Fitting a minibinder to a bacterial four helix bundle protein

A serine sits on one helix of our target, a small polar side chain flanked by an arginine and a leucine. It belongs to a bacterial four helix bundle protein, and the surface around it is where a 66-residue minibinder docks. Every structure and every effect on binding described here is computed, and none is measured.

The target sequence is: MTITKIKNFTDLEAWQEAHKLVLLVYQVTKKYPREERFSLVDQTRRCTISISSNIAEGFSRHGIKEKIQFYYVAKGSLTELQNQLLVAKDIGYIKPSTFEQITAQSITVHKLINGLIRSLNTRYKLPNTK

The starting binder is: DEFTLESIDFENFDPAAFAEALERYRAQGGSIDEFAEYVYSQPMSEDDLLQAIIVIGKFDAAEENV

That serine is S119. At the start it forms hydrogen bonds with Y40, in the binder's second helix, and with the backbone of I53, in the third. The third helix supplies most of the interface, reaching target residues from I3, I6 and E13 to R118 and R123. Each new design is made from the best so far, which we call the working design.

We begin with I to S at position 53, together with N to A at position 65 in the binder's tail. The design scores far below the start. I53 had rested against the target's S119, L120 and R123, while N65 only grazed target K111, and the new binder cannot be placed reliably. Losing the hydrophobic isoleucine is the likelier cause, but the two mutations are not tested apart.

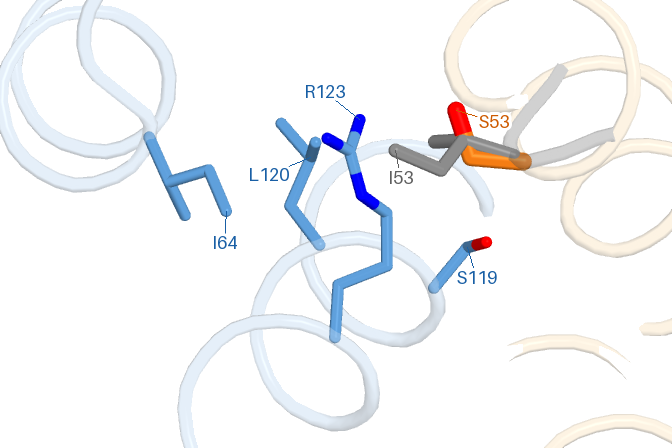
I to S at position 53, with the old side chain gray, the new one orange, and target residues I64, S119, L120 and R123 blue. The close-ups each come from a single predicted structure, whose polar contacts are dashed; a bond that most other predictions lack is treated as absent in the text.

Next come S to T at position 41, in the second helix, and E to D at position 64, in the tail. Predicted affinity is higher, and this becomes the working design. T41 brushes target L126 as well as T129. The shorter acid at 64 still lies against target K111 and adds a backbone hydrogen bond to it. That may steady the tail, though either mutation could be responsible.

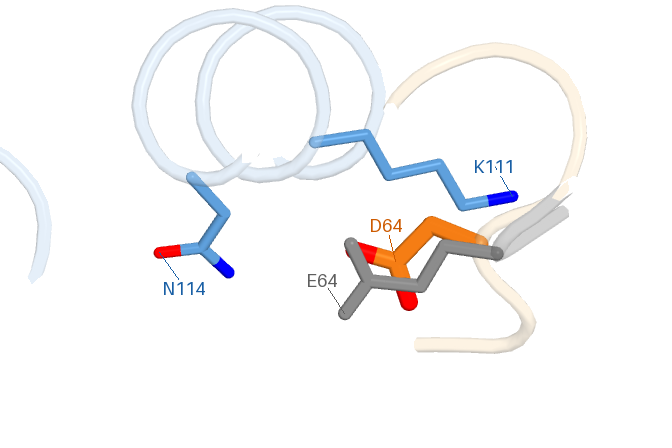
E to D at position 64, with target K111 and N114.

With F to W at position 59, in the third helix, the modelled interaction gets weaker. The phenylalanine leans on target M1, whereas the tryptophan finds no lasting partner, and the binder's neighbouring K58 loses its packing on target I3. The larger ring seems to fit this spot poorly.

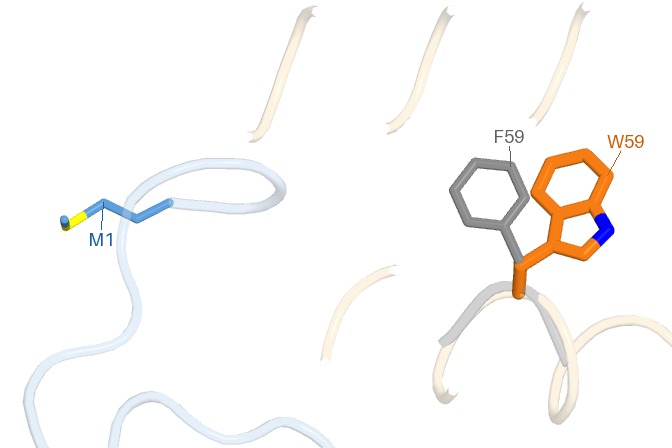
F to W at position 59, beside target M1.

Now take Y to L at position 40. Predicted binding is much weaker. Besides bonding to S119, the tyrosine covers the target's T122, R123 and L126. Leucine keeps T122 and R123, even adding a backbone hydrogen bond to the arginine, but misses S119 and L126. New packing by other binder residues apparently cannot replace the tyrosine's reach.

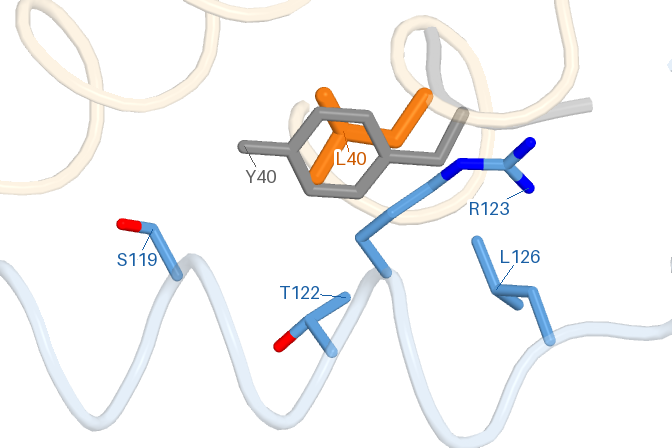
Y to L at position 40, with target S119, T122, R123 and L126.

In the third helix, L to N at position 49 is predicted to destabilize the complex. Leucine lies along target R123. Asparagine keeps that contact and adds hydrogen bonds to R123 and Y124, so the contacts alone do not explain the loss. Perhaps those bonds fail to repay the cost of taking an amide out of water.

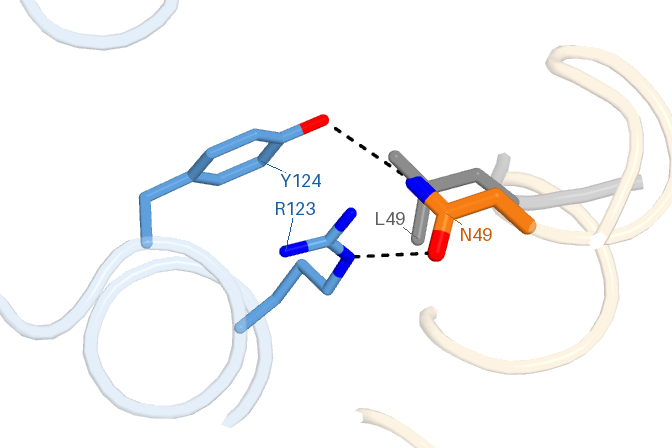
L to N at position 49, near target R123 and Y124.

Y to D at position 40 scores far below the working design. Where tyrosine spanned the target's S119, T122, R123 and L126, we now have no trustworthy arrangement to inspect. A short, charged side chain is presumably a poor substitute for a broad ring.

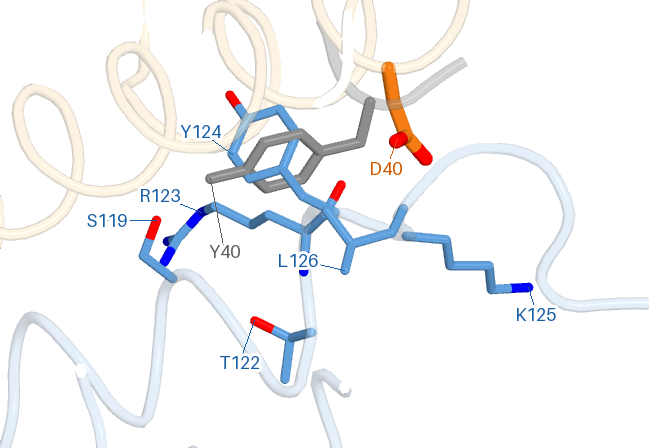
Y to D at position 40, with target S119 and the stretch from T122 to L126.

When we change K to G at position 58, in the third helix, predicted affinity is lower. In the working design, the lysine touches target M1 and I3, hydrogen bonds to the backbone of T2 and forms a salt bridge with E13. Glycine keeps none of this, and its flexibility may also loosen the helix.

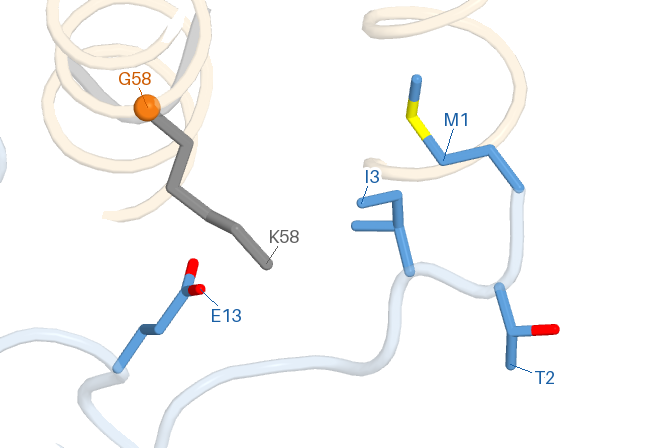
K to G at position 58, with target M1, T2, I3 and E13.

The next design pairs A to E at position 36, in the second helix, with V to A at position 55, in the third. The modelled interaction gets much weaker, and no dependable binding geometry emerges. The original residues only skim target T122 and I3, respectively, which explains little. Crowding by glutamate or looser packing within the binder could be at fault, and we cannot separate the two.

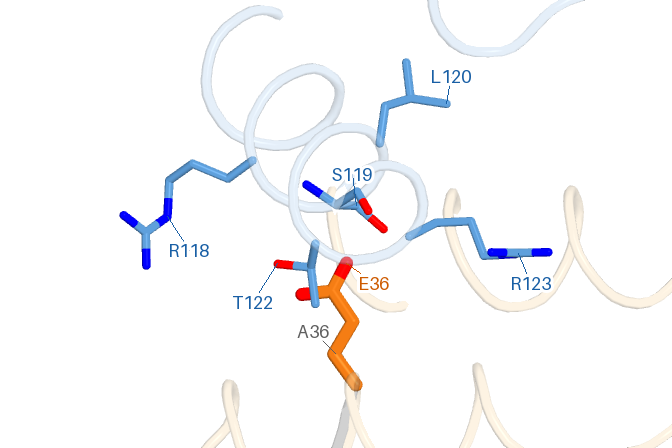
A to E at position 36, laid onto the earlier design's pose, with target R118, S119, L120, T122 and R123.

Combining Y to L at position 40 with Q to D at position 51, in the third helix, gives far lower predicted affinity. Like the glutamine, D51 touches target K5 and bonds to the backbone of I6, but it trades packing on I6 for a salt bridge with K5. L40 again misses target S119 and L126. Since that mutation is very costly alone, we learn only that D51 does not rescue it.

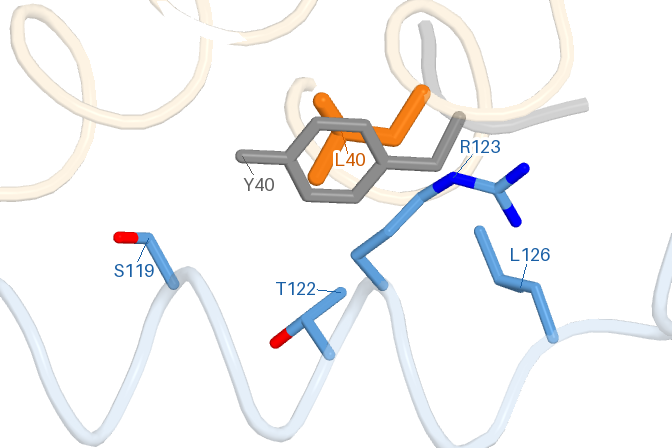
Y to L at position 40 in the paired design, with target S119, T122, R123 and L126.

K to L at position 58 is predicted to stabilize the complex, and we carry it forward. The lysine's salt bridge to target E13 goes, as do its contacts with T2 and I3. Leucine instead nestles against M1 and E13, while the binder's I56 gains contact with S119. Set beside the glycine result, this suggests that the position needs nonpolar bulk, which lysine's long stem partly supplies, more than it needs charge.

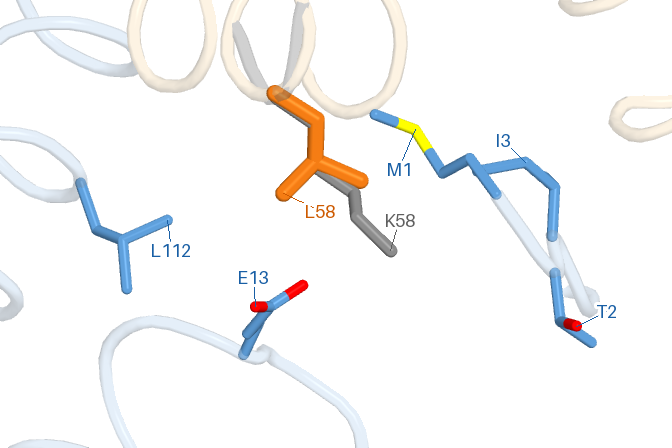
K to L at position 58, with target M1, T2, I3, E13 and L112.

On this new background we try Y to L at position 40, and predicted binding is again much weaker. Leucine holds the target's T122 and R123 while giving up S119 and L126, just as before. The change at 58 does not appear to alter what this position needs.

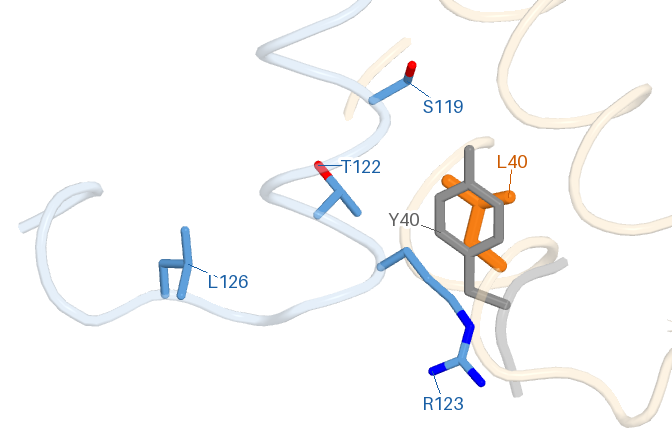
Y to L at position 40 in the L58 binder, with target S119, T122, R123 and L126.

E to D at position 23, in the first helix, leaves predicted affinity about the same. Neither acid has a persistent contact with the target, so shortening the side chain probably matters little. The working design keeps E23.

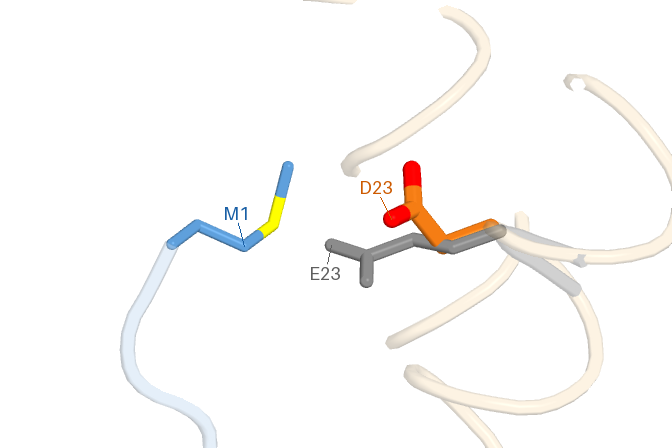
E to D at position 23, shown with target M1.

In the same helix, A to I at position 19 scores far below the working design. Both side chains sit against target I3, although the binder's I56 now loses its contact with S119. A bulky, branched residue may shift the helices where alanine fits snugly, but the contacts hardly account for so large a drop.

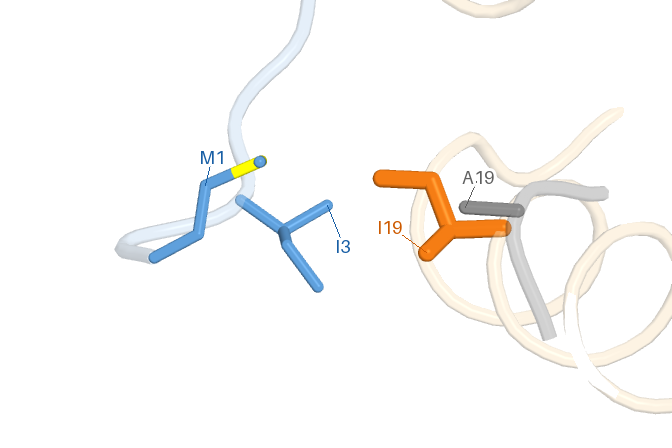
A to I at position 19, beside target M1 and I3.

What about Y to F at position 40? The modelled interaction is essentially unchanged, and the tyrosine stays. Phenylalanine cannot make the hydrogen bond to S119, yet it still covers the target's T122, R123 and L126. So the hydroxyl looks dispensable, and what leucine and aspartate lack is probably the aromatic ring and its reach to L126.

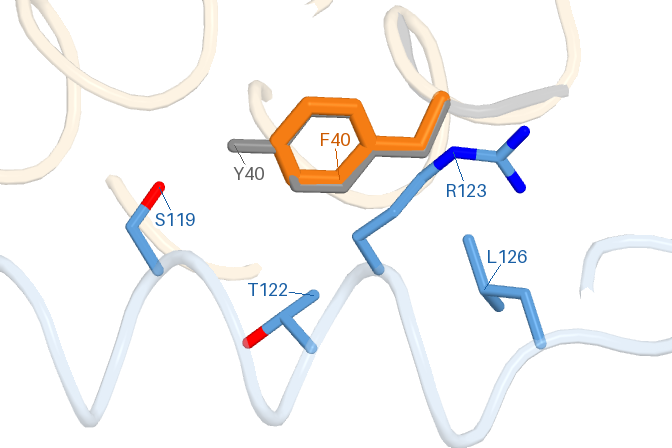
Y to F at position 40, with target S119, T122, R123 and L126.

Two third-helix mutations, I to L at position 53 and D to Y at position 60, together score about level with the working design and are not kept. L53 preserves the backbone bond to S119 and the contact with target L120. Y60 gives up a salt bridge with target R118 and lies across R118 and S119. Meanwhile, the binder's Y40 loses its hydrogen bond, and its L50 moves from target F59 to K67. Gains and losses may be cancelling.

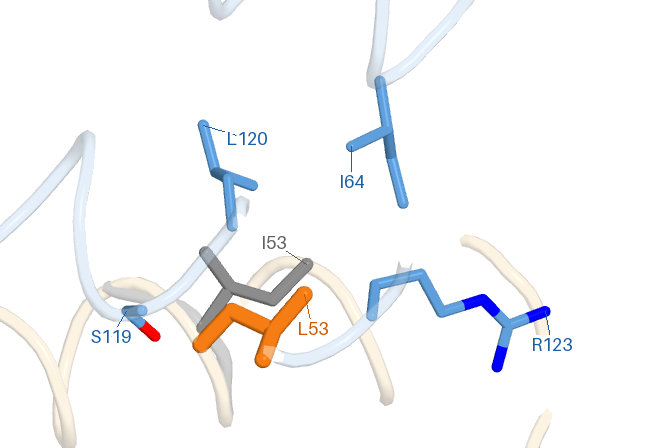
I to L at position 53, with target I64, S119, L120 and R123.

G to L at position 57, also in the third helix, is predicted to destabilize the complex severely. Glycine lightly meets the target's G115, L116 and S119, and with leucine the binder has no convincing placement. The two helices probably pass too close here to admit a large side chain.

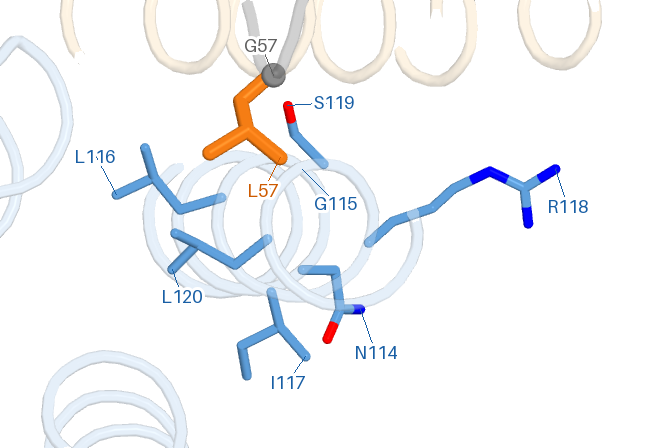
G to L at position 57, laid onto the earlier design's pose, with target residues N114 to L120.

With D to F at position 60, predicted binding is stronger, and we have a new working design. The aspartate's salt bridge to target R118 gives way to a ring spread over G115, R118 and S119. The binder's tail also gains contacts, D64 bonding to target N114 and V66 meeting H110 and K111. Plausibly, G115 leaves a flat patch that suits a ring. Tyrosine brought no net gain here, which could reflect its hydroxyl or the accompanying mutation at 53.

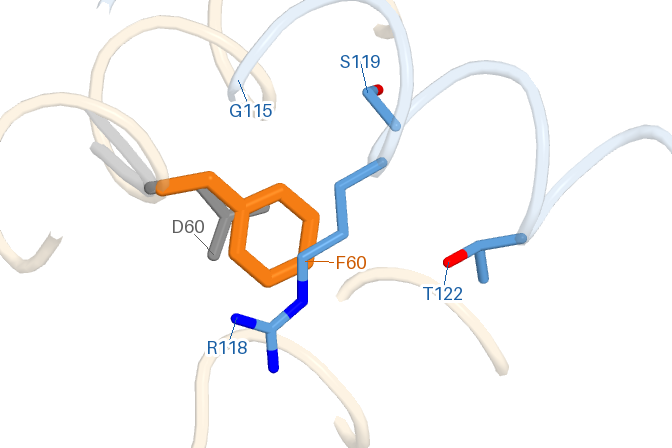
D to F at position 60, with target G115, R118, S119 and T122.

P to Y at position 43 makes no appreciable difference to predicted affinity, so the proline remains. This position lies in the loop between the second and third helices, and neither residue engages the target consistently. The added ring seems to have nothing to rest on.

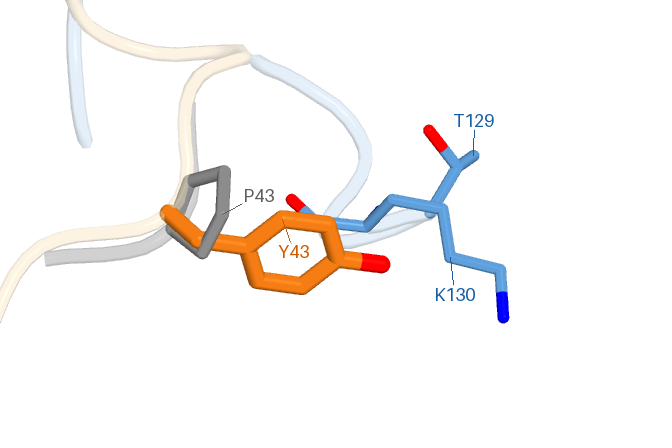
P to Y at position 43, shown with target T129 and K130.

The best design overall carries S to T at position 41, K to L at position 58, D to F at position 60 and E to D at position 64. It scores far above the start, and its interface is predicted with confidence.

Its sequence is: DEFTLESIDFENFDPAAFAEALERYRAQGGSIDEFAEYVYTQPMSEDDLLQAIIVIGLFFAAEDNV

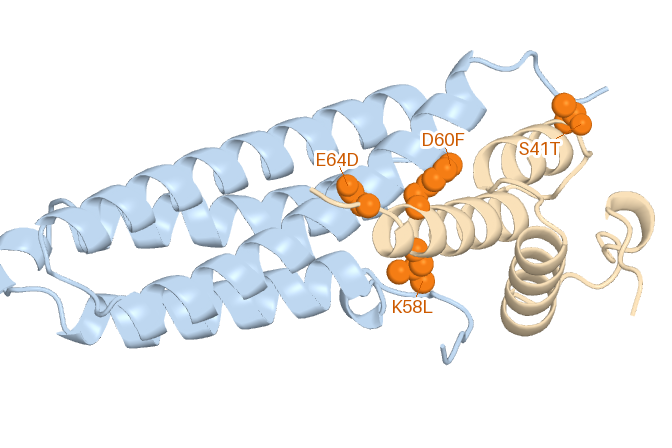
The whole final complex, with the target pale blue, the binder pale orange and the side chains that differ from the start as orange spheres.

So what does this target want? Around its S119, the predictions favor two aromatic residues on the binder: tyrosine or phenylalanine at 40, across T122, R123 and L126, and phenylalanine at 60, over G115 and R118. They favor glycine at 57 and, on the evidence of paired mutations, isoleucine or leucine at 53. Near the start of the target's chain, they prefer a binder with leucine at 58, phenylalanine at 59 and a small alanine at 19, while its Q51 and I54 hold target I6. The binder's T41 and D64 are supported only as a pair.

The predictions argue against removing the ring at 40, adding bulk at 19, 57 or 59, stripping the side chain from 58, or putting asparagine at 49. At both 58 and 60, they favor a well-fitted hydrophobic side chain over a salt bridge.